Substitutions in a minibinder against PTS sugar transporter subunit IIA

The surface covered by the binder on PTS sugar transporter subunit IIA, from a Hydrogenedentes bacterium, had three parts: a largely hydrophobic helix face, strands carrying a histidine and an arginine, and loops in which isoleucines sat among polar groups. Every structure and binding effect described here was computed, not measured.

Target sequence: MPVFGKEIPESQICIIRKKTTKYDVLNTLIDTMKQNPAITNHEAFKKAVFDREEITSTGIGSGIAIPHVRMDEVKEISIAIAIVPEGVDFDSIDNQPVHLVVLFATPKNKDKEYLQLVAKVMQSLRNEDLYQRLIKCQSPHQVALCLNT

Starting binder, 74 residues: DEFEILVYAPWALPPDEAARILRRAADSADPSIARALRRLARKLENGEMKKSDYAVLAQELERFREYRRRRRRQ

The predicted pose of the binder on its target:
């Protein structure tokens, strides 16, 4: 059973090793979803992610950020993951760097399912051993093995 | 169950929708938790939330989670 309760394609996982910015992390994450058939308008999706993040930071503390959108151009719930071993300033509520960014793309009519998924992801990440294993992964493949088994 | 959902609603949903969910949580909470959640819901709706308010909100939602857990055992 997938750790997050949903399988995440390896192609939608990235590791960003060099010093980076919030914009670059979000842009890289959005780009991993370019070939996702559930996202029917990539430019609208990209704009919506940045627009949402501008309202309030999704850096919720403890090294985790959860950027997200809900929009009709997303046909099924999809997740992308970025790991930033060196950390990135995400303007988090605890003023600490973010090392794990989980992007949620959600259809407008799936709010309950989306929130259940967010809760499952965050509950899993309370496990410090899992969190540390993920941020130490050397490849998207290793991340996928951690999460999809 | 849906209690777990409410913990993340302020970050995961637009302010108006998050505020409505916070008020729903307040309706089933101890009075002091309820007052705090309603105050924060009003701030959310009015665009008055600061970063420190989000930290307080996280704290109050943990109080709510613990309150709900205790009632389920009774």

At the outset, binder I5 and Y8 lay against the target helix, the loop carrying binder W11 and A12 met target I60 and H68, and binder K51 paired with target D91. Each step altered the incumbent, the best design up to that point. Residues below belong to the binder unless marked as the target's.

Step 1 combined W11->N, E17->A and K51->Y, and binding to the target probably deteriorated. W11 had rested on target I60, while E17 and K51 had formed salt bridges with target R70 and D91, respectively. The variant could not be placed reliably. Losing a large ring and both charges was a plausible cause, though the blame could not be divided.

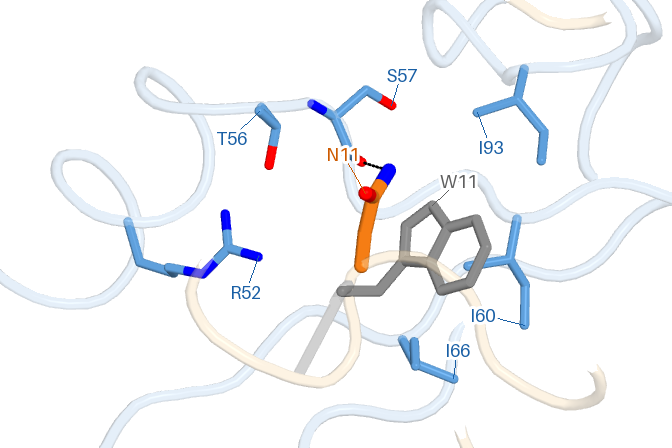
W11->N near target R52, I60 and I93, with the old side chain gray, the new one orange and target residues blue. Dashes in these pictures mark polar contacts in a single prediction; the text follows the consensus of the predictions, so the two can differ.

Once Y8->F, E17->A and R65->K were introduced in step 2, the design became a weaker binder in the prediction. Y8, in helix 1, had contacted target V118, A119 and M122. The substitutions removed its hydroxyl and the partner of target R70, while leaving a positive charge at position 65, previously near target R126. No dependable pose emerged to show which mattered.

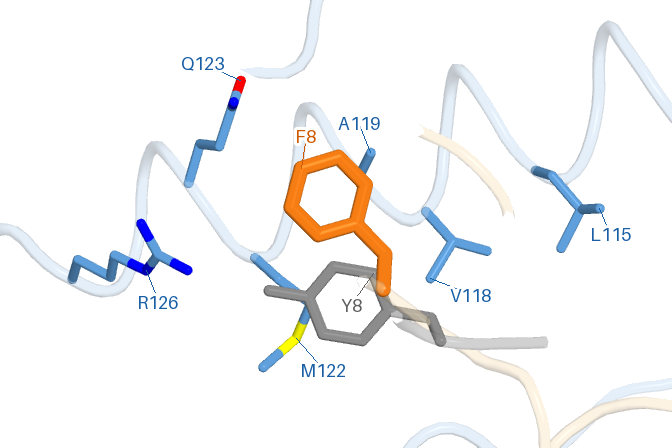
Y8->F laid onto the earlier pose, with target V118, A119 and M122.

With Y8->K alone in step 3, predicted affinity fell sharply, and the binder had no clear position on the target. Lysine put a flexible, charged chain where a ring had covered target V118, A119 and M122, presumably a poor match for that nonpolar patch.

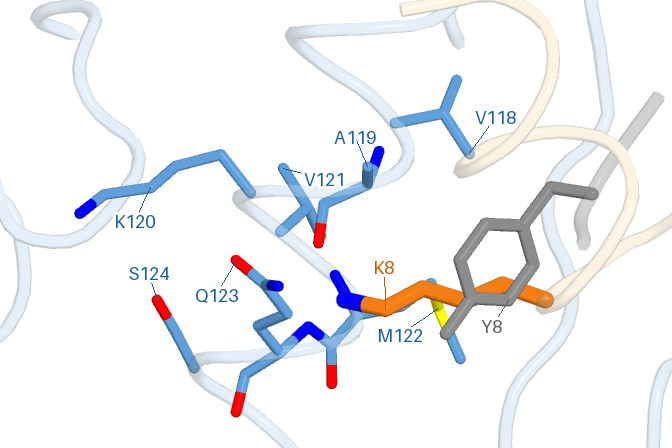
Y8->K laid onto the earlier pose, with target V118, A119, M122 and Q123.

Step 4 brought D1->Q, A58->K and R65->Y, and modelled engagement of the target intensified. In helix 4, K58 reached a hydrogen bond to the backbone of target I60, where alanine had made no lasting contact. Y65 had no steady partner but removed a positive charge near target R126, and Q1 only grazed target A119 and Q123. Elsewhere, E4 gained packing against the target helix and E17 lost its salt bridge. Either the new bond or the relief of repulsion may have helped. All three substitutions were carried forward.

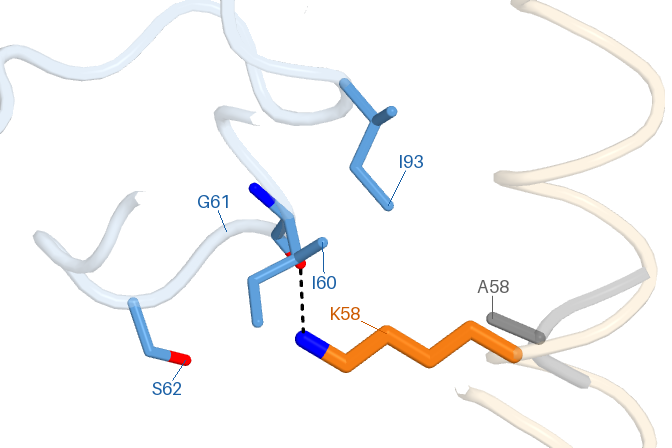
A58->K beside target I60, G61, S62 and I93.

The step 5 variant, with E4->S, E17->F and K51->L, was expected to bind far more weakly than the incumbent. E4 had lain along the target helix and paired with target R126, while K51 had engaged target D91, S92 and I93. Neither serine nor leucine could supply those salt bridges, which may explain why no trustworthy pose was found.

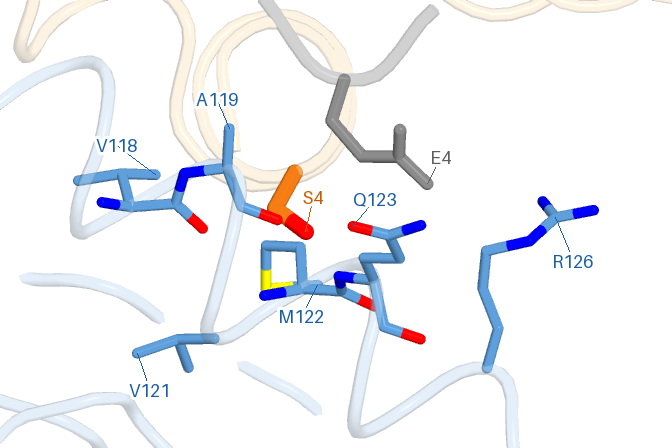
E4->S laid onto the earlier pose, with target A119, M122, Q123 and R126.

In step 6, the computed effect of E17->D, I21->L and K58->E on binding was negative. The first two changed little: position 17 stayed near the like charge of target D111, and position 21 still brushed target L115. E58 lost the bond to the backbone of target I60, a likely contributor, since glutamate cannot donate a hydrogen bond to a carbonyl.

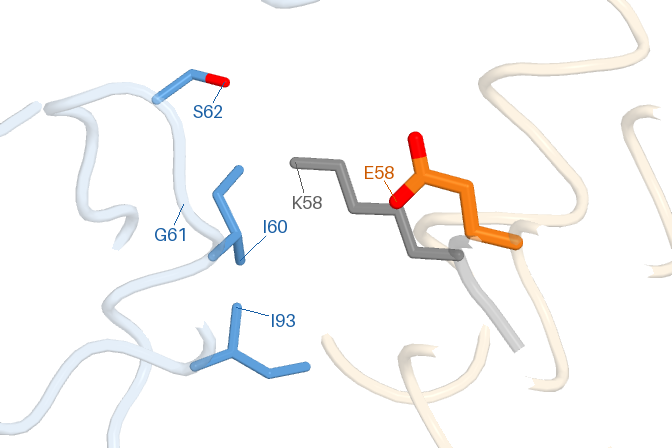
K58->E beside target I60, G61, S62 and I93.

For the L6->E variant of step 7, binding probably worsened. Neither side chain at this helix 1 position touched the target steadily, so direct contacts did not explain the result. Nearby, E4 lost its packing with target M122 and A9 with target L115, suggesting an indirect disturbance of the helix.

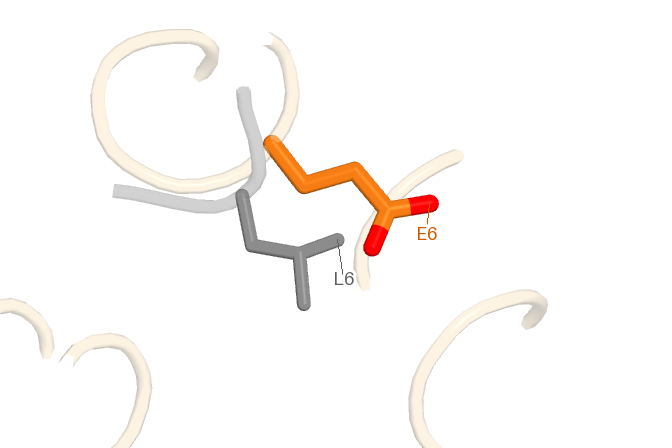
L6->E, with no target residue close enough to be drawn.

Once Y54->R was made in step 8, the design was predicted to be a weaker binder. The tyrosine, in helix 4, had leaned on target T56, and with arginine the placement became uncertain. The ring may have helped to seat the binder in this arrangement.

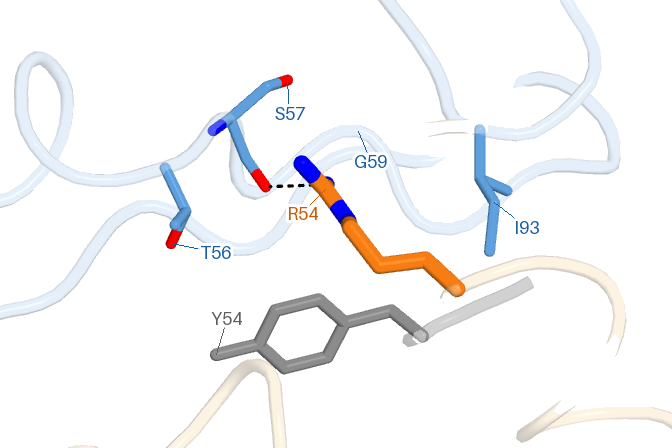
Y54->R near target T56, S57, G59 and I93.

With I5->D, L6->E and P10->V in step 9, computed affinity rose greatly. The pose shifted: E6 now lay against target L115, formerly the partner of I5, while D5 only skimmed target A119 and Q123. Position 10 still made no steady contact. Y8 gained packing on target A119, Q123 and R126 as E4 lost its own along that helix. Since L6->E had hurt on its own, the gain plausibly came from the combination reseating helix 1. This variant became the incumbent.

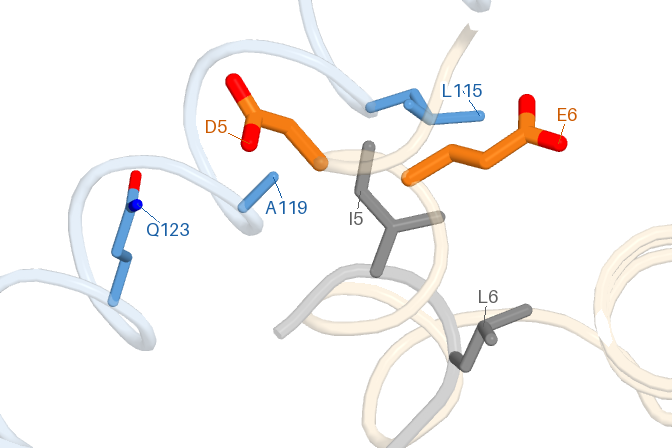
I5->D and L6->E, the old binder laid onto the new pose, with target L115, A119 and Q123.

Step 10 tried E6->A, W11->Y and E62->R, and predicted engagement waned severely, leaving no reliable pose. E6 had covered target L115 and W11 had covered target I60 and I93, and both were replaced by smaller side chains. E62 had formed a salt bridge with target R126, so reversing its charge may have added repulsion to the loss of packing.

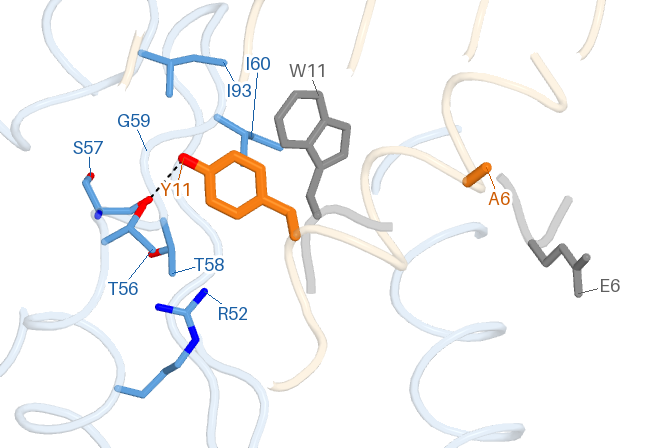
W11->Y and E6->A, with target residues including T56, I60 and I93.

Step 11 repeated Y54->R, and the variant was expected to bind more strongly than the incumbent. The tyrosine had by now moved against target I93. Arginine kept that contact and added a hydrogen bond to the backbone of target S57, while K58 regained its bond to target I60. The shifted pose apparently suited a long hydrogen bond donor in a way that the pose before step 8 had not. R54 was retained.

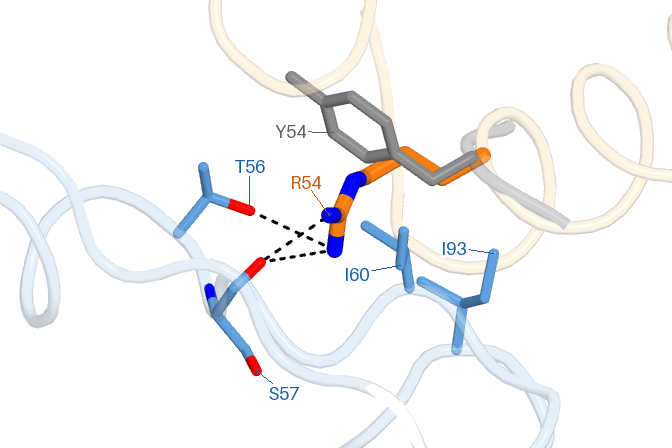
Y54->R near target T56, S57, I60 and I93.

The predicted effect of W11->F in step 12 was negative. Phenylalanine still met target I60 and I93, and K58 traded packing on target G61 for a hydrogen bond to its backbone. These contacts gave no clear explanation, although the smaller ring may have covered the isoleucines less fully.

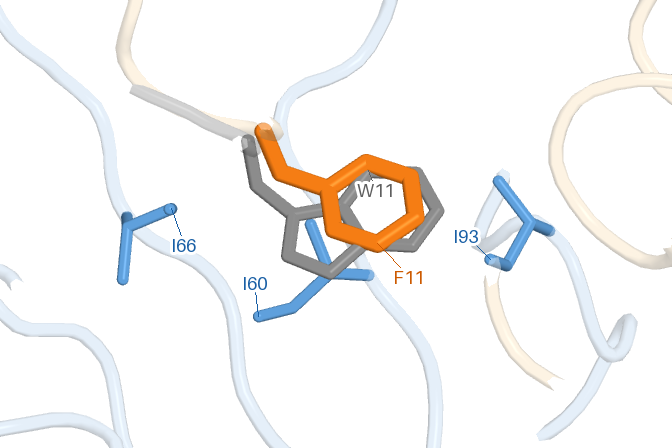
W11->F among target I60, I66 and I93.

For the Y8->N variant of step 13, binding probably deteriorated a great deal. Tyrosine had spanned target A119, Q123 and R126, whereas asparagine hardly reached target L115 in a different pose. As with lysine earlier, a polar chain seemed unable to replace the broad ring.

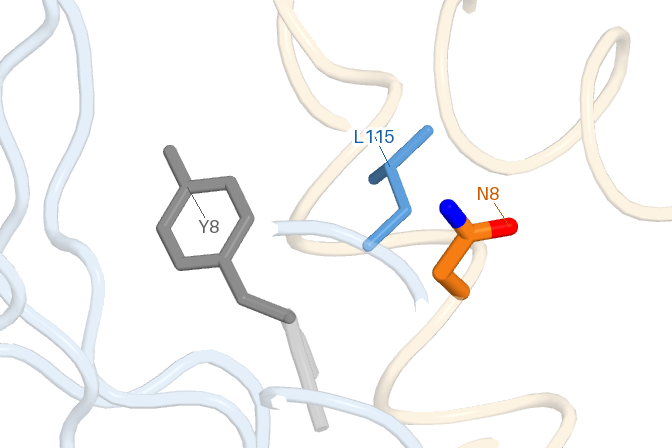
Y8->N, the old binder laid onto the new pose, with target L115.

Once Q1->S, Y8->F and W11->F were introduced in step 14, the design was modelled as a much weaker binder. Position 1 remained out of contact, but the pose changed, with F8 on target L115, V118 and A119 and F11 off the target isoleucines. W11->F alone had preserved the pose, so the missing tyrosine hydroxyl was a reasonable suspect, though Y8->F was not tested by itself.

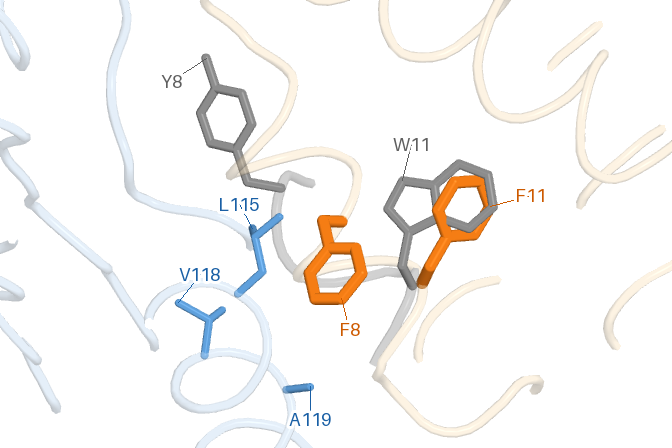
Y8->F and W11->F, the old binder laid onto the new pose, with target L115, V118 and A119.

With E2->S, W11->F and D30->S in step 15, predicted affinity fell. Loop positions 2 and 30 had no steady target contact before or after. F11 stayed on target I60 and I93, and K58 again lost its packing on target G61. The resemblance to step 12 suggested that W11->F was enough to account for the decline.

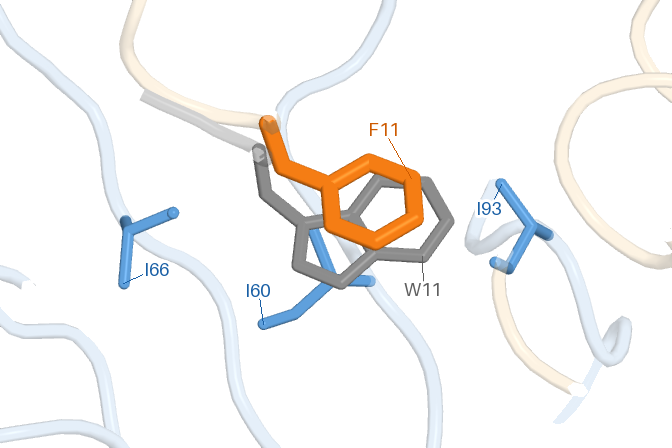
W11->F beside target I60, I66 and I93.

The Y65->R variant of step 16 was expected to show weaker binding than the incumbent. Both side chains lay against target R126, but arginine brought a like charge to it, and K58 also lost a hydrogen bond to target S62. Repulsion was the likely cost, consistent with the reverse substitution having been part of the gain in step 4.

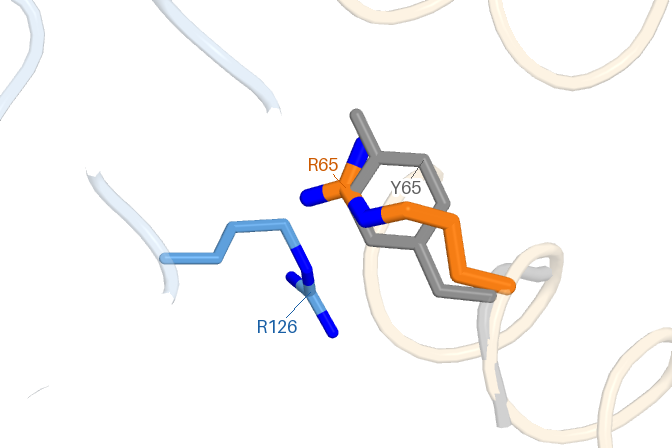
Y65->R next to target R126.

In step 17, A12->M, E17->K and E62->D together had a negative computed effect. M12 reached beyond alanine's partners to target I66 and F104, and D62 kept the salt bridge with target R126. K17, however, gave up the bridge with target R70, and E6, A9 and K58 each lost a contact. The charge reversal, crowding by methionine, or both may have outweighed the added packing.

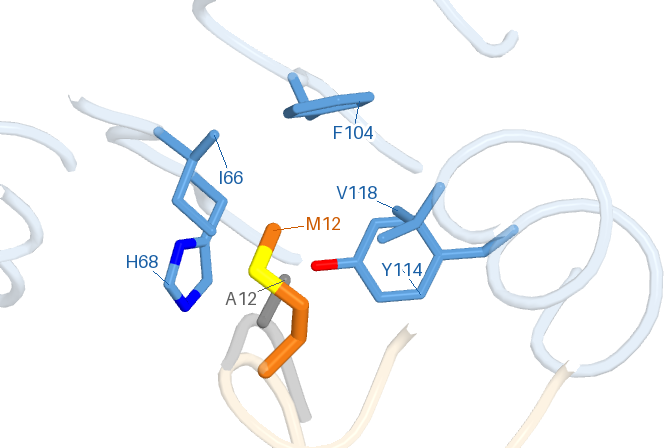
A12->M among target I66, H68, F104, Y114 and V118.

For the P14->E variant of step 18, binding probably persisted unchanged. Either residue at this loop position only grazed target R70. Glutamate formed no salt bridge there, so a nearby opposite charge apparently was not enough, and the incumbent stood.

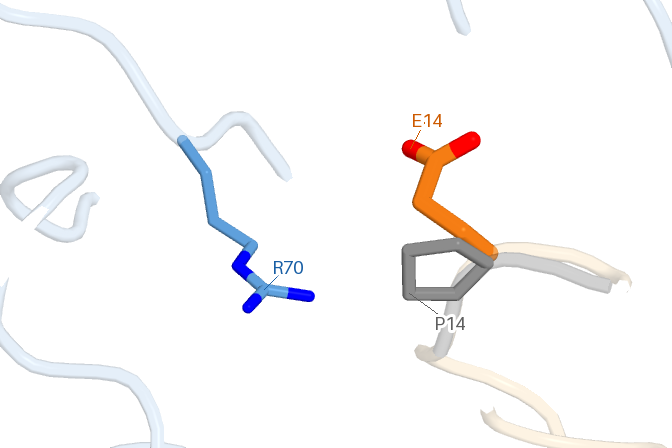
P14->E next to target R70.

The best design overall came from step 11 and carried D1->Q, I5->D, L6->E, P10->V, Y54->R, A58->K and R65->Y. It was predicted to bind far better than the start, with a confidently modelled interface.

Final binder: QEFEDEVYAVWALPPDEAARILRRAADSADPSIARALRRLARKLENGEMKKSDRAVLKQELERFYEYRRRRRRQ

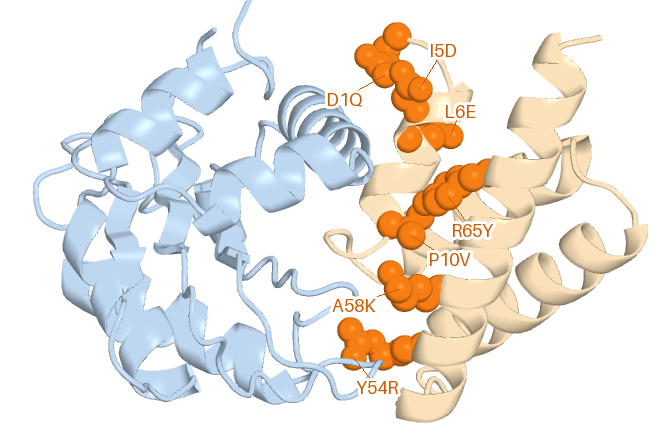
The whole final complex, target pale blue and binder pale orange, with side chains that differ from the start as orange spheres.

Against this target, the predictions favored two aromatic anchors: Y8 across target A119, Q123 and R126, and W11 on target I60 and I93. Around them, E6 rested on target L115, the small A9 and A12 fitted against target V118, and L13 met target Y114. The target loops suited long, positive hydrogen bond donors, with K51 at target D91, and R54 and K58 at the backbones of target S57 and I60. Target R70 and R126 were matched by acidic E17 and E62, with neutral Y65 alongside the latter pair, although positions 17, 51, 58 and 62 were changed only in combinations.

The predictions disfavored replacing either aromatic anchor, even with phenylalanine, placing a positive charge beside target R126, and combinations that removed salt bridges. They also favored retesting rejected substitutions after a change of pose, since the value of arginine at position 54 appeared to depend on how the binder sat.